# A nanobody against a LysM domain-containing protein

The starting design is a nanobody (VHH) with this sequence: QVQLQESGGGLVQAGGSLRLSCAASGSLGLILRMGWYRQAPGKQRELVAAIELTGRTKYANSVKGRFTISRDNAANTVYLQMNSLKPEDTAVYYCNVLVLTPGLEEYDYWGQGTQVTVSS

Its target is a LysM domain-containing protein, or possibly one domain of it: MRRYARSPVLRGGAHYGTSQGSRAIRSAIDRGSIRFDVFVTSRGDRLDAIAGRVYGDARLWWIIAAASGVGWGLQVPPGTRLRIPRDLSEVSEVAG

Modelled complex:
Amino acid sequence: MRRYARSPVLRGGAHYGTSQGSRAIRSAIDRGSIRFDVFVTSRGDRLDAIAGRVYGDARLWWIIAAASGVGWGLQVPPGTRLRIPRDLSEVSEVAG
Amino acid sequence: QVQLQESGGGLVQAGGSLRLSCAASGSLGLILRMGWYRQAPGKQRELVAAIELTGRTKYANSVKGRFTISRDNAANTVYLQMNSLKPEDTAVYYCNVLVLTPGLEEYDYWGQGTQVTVSS
């Protein structure tokens, strides 16, 4: 029997990353294994737009969400301090 | 506002090396790209090398294999290691940074320039 068949947070939507992958990224951020820069949001800033500007791929917004400890949503309050991982190989090493 | 402090220019003989540095300070936002442009007398400013936040680099064809760009994000500093210098590398070298600000506007900032002179 599977211990976790579905995440209730992602009902009806596509799954981007896993809860295990998200926890691994956050833990690696906390211990300094993933280097990052800080970006403070303004009204209307969206995670997918930021990922598009930084990584050239808006689909990578979940990496920013996981690193920053924000919920699974594209919009965040203005003034939110986001953690923007610089090196995606550091992310894939812990999330894979 | 972003302030750029360039250093490392000077006079050097052909075949020599120089290392340029540019430190950024102030209200930085997120620095998406740092780079170096150069302008020789009577010529237009041209890209020499650029490095993105992710580490991806671009070089002018005339400097590939001789110049190496790197950045230290903790120090907000970009470096240009210039080896095997030629007289045609003589120019004023300008530091450039591209900043992403809250509201997702992008702004270019430029240094005052540092002279590099390569004698034959």

Residues are numbered sequentially along each chain, not by an antibody scheme. All structures and binding outcomes here are computed predictions, not measurements.

In the nanobody's CDR1, L30 lies against target strand residues D37 and F39, and L32 against target V54. In CDR2, L53 meets target D37 and R86, and T54 meets target Y55. Framework N73 also reaches target R86. CDR3 sets L100 on target F39 and L104 among target F39, D45, A49 and I50, while its E106 forms a salt bridge with target R53.

Design 1. Grafting L53R/T101V/P102G onto the starting design loosens its predicted grip. Binder R53 gains a salt bridge with target D37 and a hydrogen bond to the target I84 backbone. However, binder G102 only brushes the surface, and binder L104 loses contact with target F39 and D45. The CDR3 losses may outweigh the new charge pair.

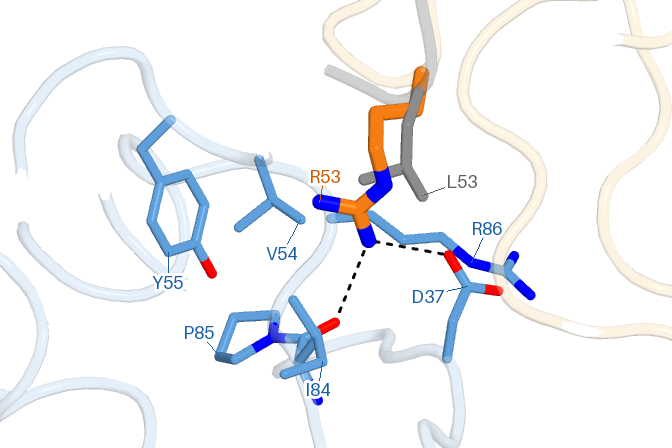
L53R near target D37, I84 and R86, with the old side chain gray, the new one orange and target residues blue. In every panel, a dashed line is a polar contact in that particular model; the text follows the consensus of the predictions, so the two can differ.

Design 2. The L30V/T54E/L100Q variant is predicted to bind far less tightly than the starting design, still the current lead. No reliable bound arrangement emerges. Both replaced leucines lie on target F39, so shortening one and making the other polar plausibly strips nonpolar cover from that ring.

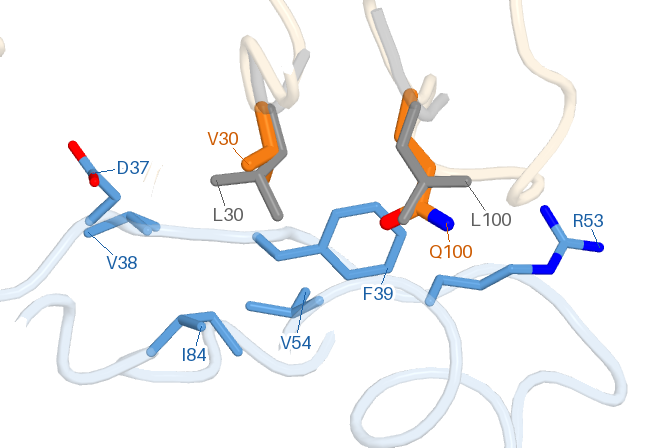
L30V and L100Q laid onto the lead's pose, near target D37, F39 and R53.

Design 3. Predicted binding with L30G/L32I/G103T worsens sharply. The variant cannot be placed with confidence. In the lead, binder L30 covers target D37 and F39, which glycine has no side chain to do. Branched threonine may also disturb the backbone hydrogen bond from binder G103 to target D45.

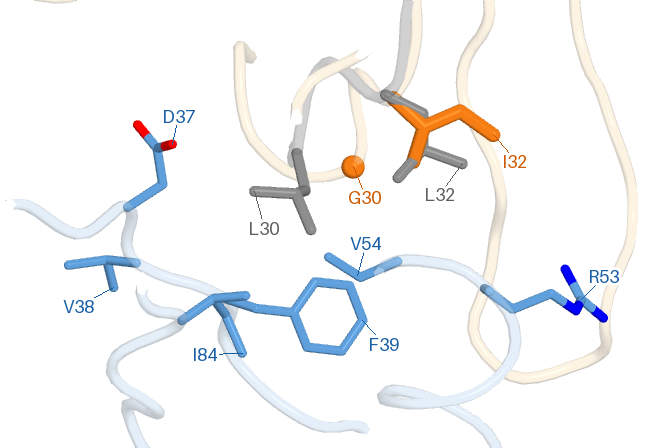
L30G and L32I laid onto the lead's pose, near target D37, F39 and V54.

Design 4. The predicted effect of T54Y/P102M/L104Y is much weaker binding. The original residues rest on target Y55, on S42, and on the patch around A49 and I50, respectively. Every replacement is larger, so crowding is possible, but there is no dependable pose to confirm it.

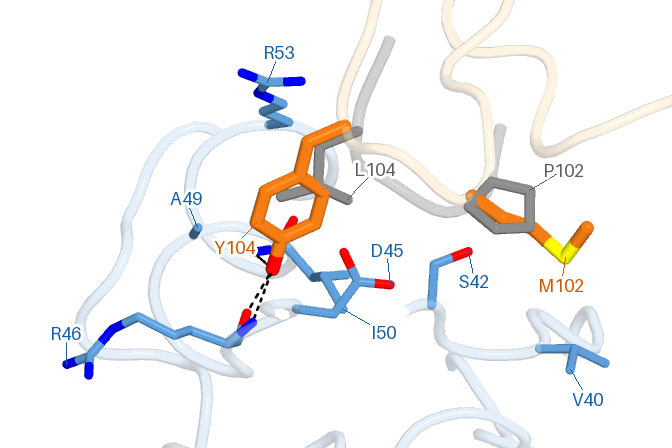
L104Y and P102M near target S42, D45, A49 and I50.

Design 5. Adding L32F/T54N/L104F to the current lead greatly loosens its predicted grip. Rings replace the leucines facing target V54 and the A49 patch, and an amide replaces the threonine beside target Y55. The binding arrangement is uncertain, and no single mutation can be blamed.

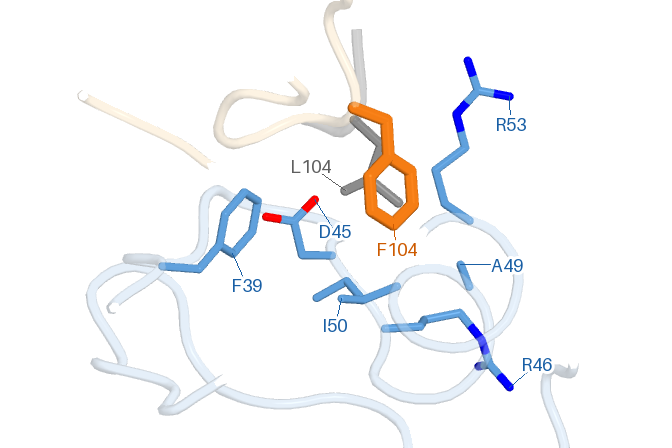
L104F near target F39, D45, A49, I50 and R53.

Design 6. The L30A/L53R/E105Q variant is predicted to bind more tightly and becomes the current lead. Binder R53 pairs with the charge of target D37, as leucine cannot, while touching target V54 and hydrogen-bonding to the target R86 backbone. Binder A30 makes little contact, but its neighbours G29 and I31 gain backbone hydrogen bonds to target V38 and D37, respectively. The smaller side chain may let CDR1 approach the strand. Binder Q105 has no lasting contact.

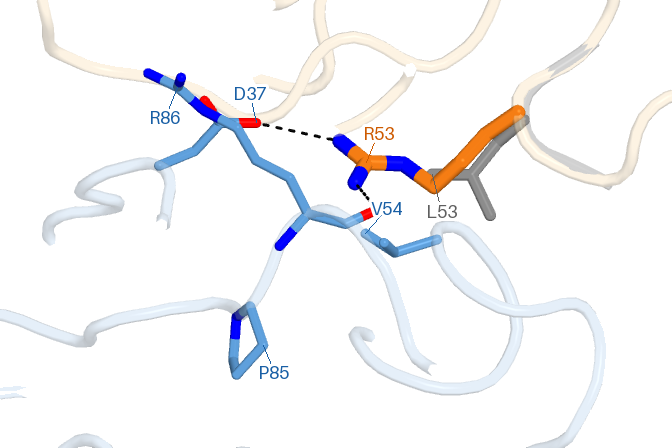
L53R near target D37, V54 and R86, with the old binder laid onto the new pose.

Design 7. Computed binding with L28I/R53P/G103D worsens greatly, and no convincing complex forms. Proline at binder position 53 cannot keep the salt bridge to target D37. Aspartate at binder position 103 would also put a negative charge near target D45, where repulsion is plausible.

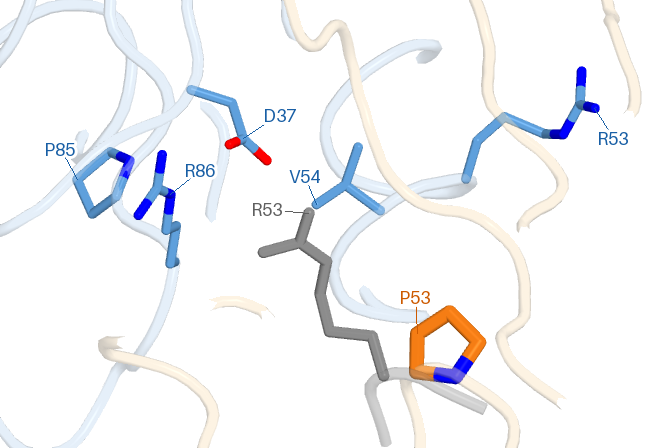
Binder R53P laid onto the lead's pose, near target D37, V54 and R86.

Design 8. The expected effect of A30L/P102I/E106W is much weaker binding. Tryptophan cannot replace the salt bridge from binder E106 to target R53, and the restored leucine may crowd CDR1. Both readings rest on the lead's contacts, since the variant has no trustworthy pose.

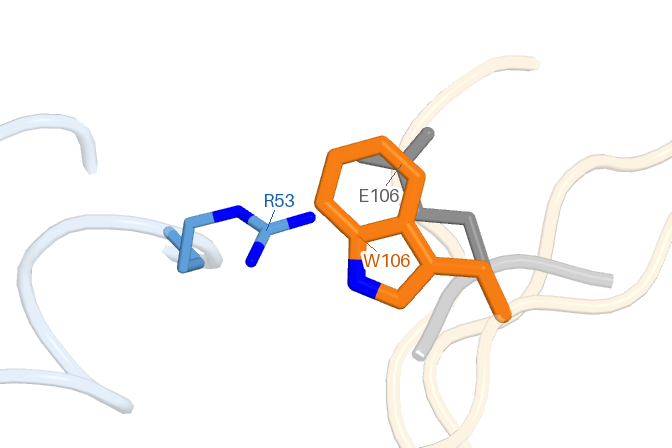
E106W laid onto the lead's pose, beside target R53.

Design 9. Grafting P102Q/G103V/E106M onto the current lead severely loosens its modelled grip and leaves its placement unresolved. Methionine again removes the charge that complements target R53. Valine may also restrict the backbone shape through which binder G103 hydrogen-bonds to target S42 and D45.

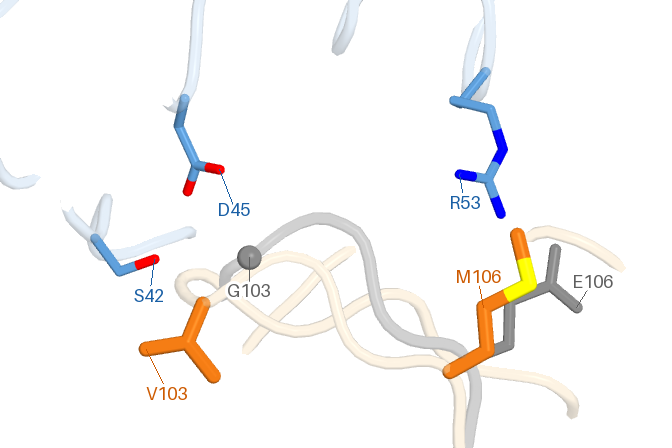
E106M and G103V laid onto the lead's pose, near target S42, D45 and R53.

Design 10. The L28S/R56S/L104F variant is predicted to bind more tightly, and all three mutations are carried forward. Where binder L28 only grazes the target, S28 rests against target V40 and hydrogen-bonds to its backbone. Binder F104 spreads over target A49, I50 and R53, a broader stretch of helix than leucine covers in design 6, and its backbone hydrogen bond shifts from target R53 to D45. Binder L32, L100 and P102 also gain contact, while S56 has no steady partner. Either S28 or F104 could explain the gain.

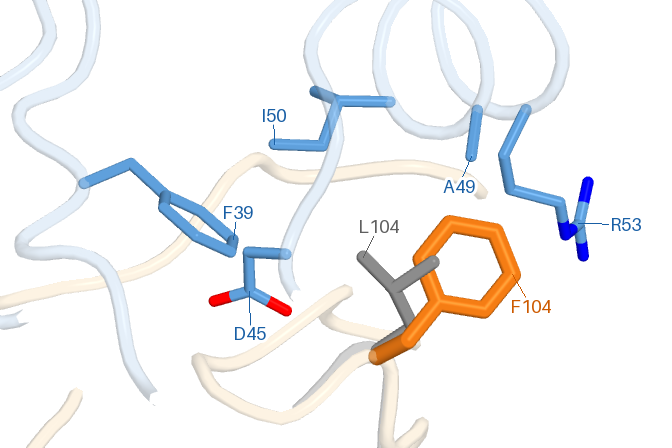
L104F near target D45, A49, I50 and R53.

Design 11. Predicted binding with S28D/L100K/T101D worsens drastically, with no reliable pose. In the lead, binder L100 sits among target F39, I50 and R53, so lysine would bring a positive charge into a largely nonpolar site beside an arginine. Aspartate also lacks the hydroxyl that binder S28 offers the target V40 backbone.

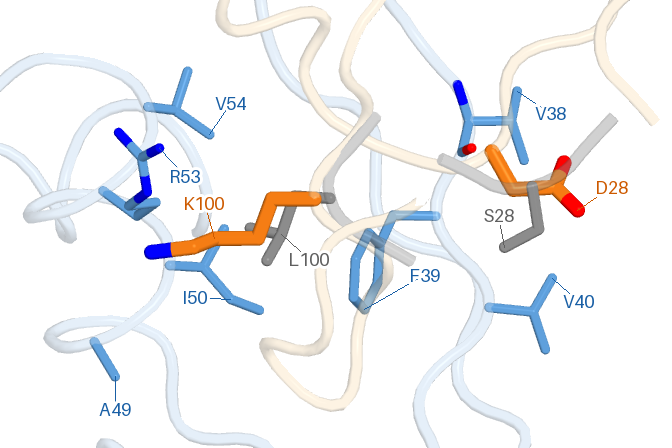
S28D and L100K laid onto the lead's pose, near target F39, V40, I50 and R53.

Design 12. The computed effect of S27D/R53Y/T101S is far weaker binding. Binder Y53 lies against target Y55 and R86 and keeps the hydrogen bond to the latter's backbone, but the salt bridge to target D37 is gone. Binder positions 27 and 101 remain marginal, which points toward the lost charge pair, although binder S28 and P102 also lose packing.

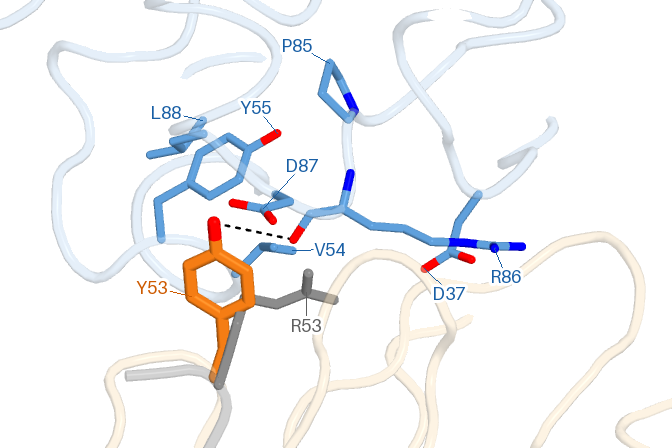
Binder R53Y near target D37, Y55 and R86.

Design 13. Adding G29E/A30N/P102T to the current lead greatly loosens its predicted grip. Binder N30 hydrogen-bonds to the target V38 backbone and touches target I84, while binder T102 only skims the surface. The hydrogen bonds from binder positions 28, 29 and 31 to target V40, V38 and D37 all vanish, suggesting that the larger side chains spoil the fit of CDR1 along the strand.

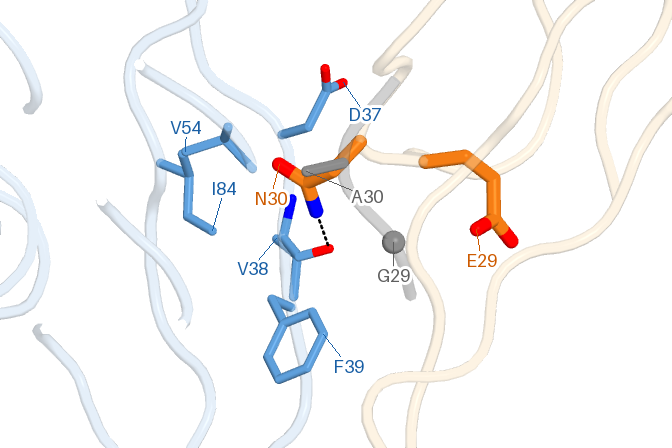
A30N and G29E near target D37, V38 and I84.

Design 14. The A30L/R53L/F104L variant is predicted to bind less tightly than the current lead. The restored leucines all find surfaces to rest on, yet the salt bridge to target D37 disappears, as do the hydrogen bonds from binder S28 and G29 to the target strand. Leucine packing apparently does not repay these polar losses.

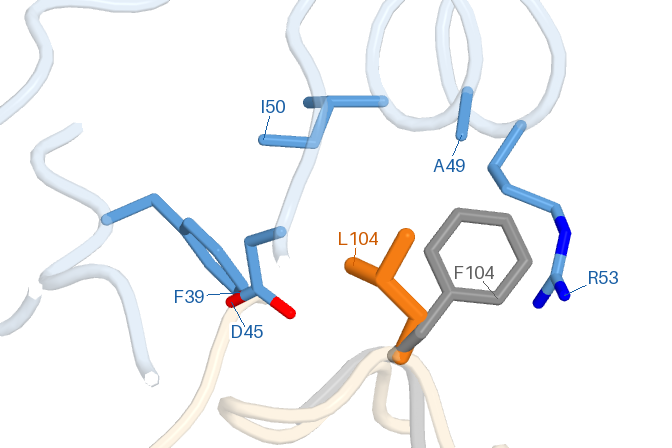
F104L near target F39, D45, A49, I50 and R53.

Design 15. Modelled binding with A30S/L32T/L98V worsens. Binder S30 hydrogen-bonds to target D37, and target R53 gains a hydrogen bond from binder T32 and a salt bridge from binder E52. In exchange, binder position 32 leaves target V54, and binder I31 and R53 lose their hydrogen bonds to target D37 and R86, respectively. Binder V98 has no steady contact. The new polar links seem worth less than those displaced.

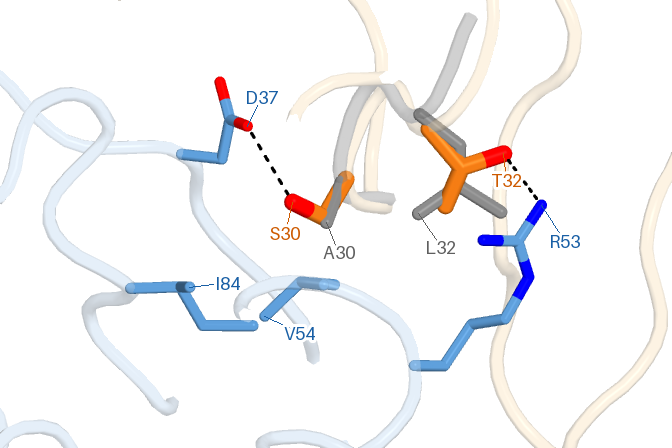
A30S and L32T near target D37, R53 and V54.

Design 16. The predicted effect of P102G alone is stronger binding, and this design becomes the current lead. Proline rests on target F39 and V40, whereas glycine only brushes them. Binder S28 also loses its hold on target V40, and binder L100 its contact with target I50. The contacts do not explain the gain, though glycine may relieve strain in the loop.

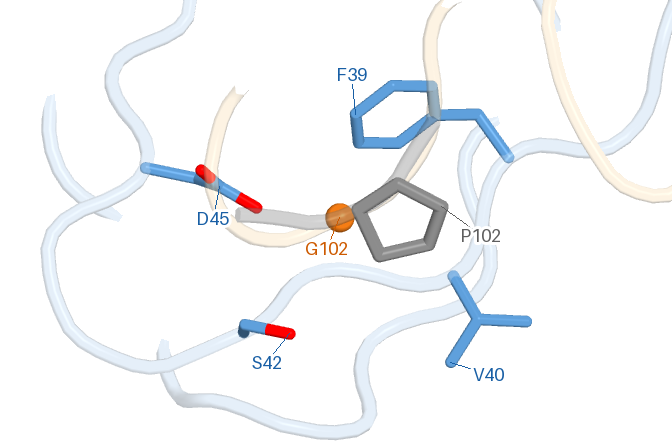
P102G near target F39, V40, S42 and D45.

Design 17. Grafting L100F onto the current lead leaves its predicted grip about the same, so the mutation is not kept. The ring retains leucine's contacts with target F39 and R53 and extends to I50 and V54, while binder N73 loses contact with target D87. The wider footprint brings no clear benefit.

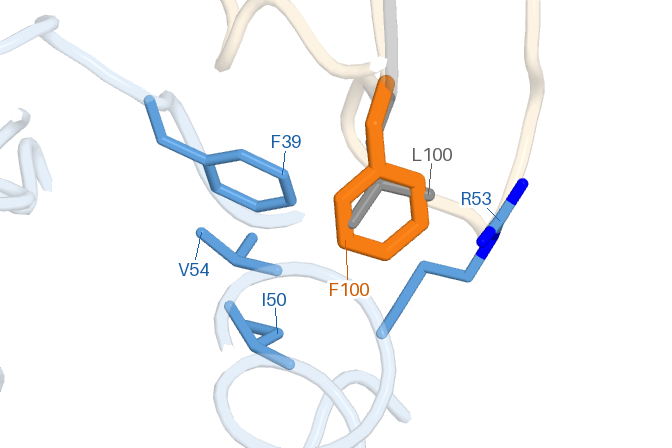
L100F near target F39, I50, R53 and V54.

The best design overall is design 16, which carries L28S/L30A/L53R/R56S/P102G/L104F/E105Q. It is predicted to bind far better than the start, and its interface is modelled with confidence.

Its sequence is: QVQLQESGGGLVQAGGSLRLSCAASGSSGAILRMGWYRQAPGKQRELVAAIERTGSTKYANSVKGRFTISRDNAANTVYLQMNSLKPEDTAVYYCNVLVLTGGFQEYDYWGQGTQVTVSS

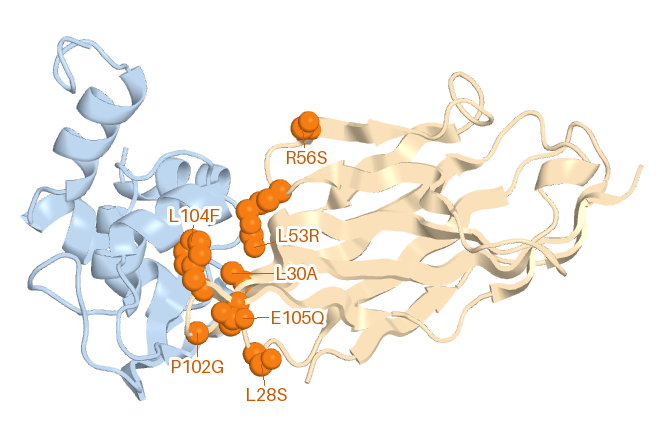
The final complex, with the target pale blue, the binder pale orange and side chains that differ from the start as orange spheres.

The predictions favor a binder that engages both the target strand around D37 and V38 and the helix from A49 to V54. On the strand side, they favor arginine at binder position 53 to pair with target D37. They also favor small residues at binder positions 29 and 30, which appear to let the CDR1 backbone hydrogen-bond to the strand. Framework N73, A74 and N76 add support around target D37, R86 and D87.

Against the helix and target F39, the favored binder residues are nonpolar: leucine at 32, leucine or phenylalanine at 100, and phenylalanine at 104. Binder E106 complements target R53, and the backbones of binder G103 and F104 reach target D45. Glycine at binder position 102 is the only predicted gain isolated by a single mutation. It appears with L53R in the unsuccessful design 1 as well, so either T101V or the surrounding sequence probably matters.

The predictions disfavor designs that remove either salt bridge, enlarge binder positions 29, 30 or 103, or put a polar or charged side chain at binder position 100. These warnings come from combined mutations, so the cost of each change alone remains an inference.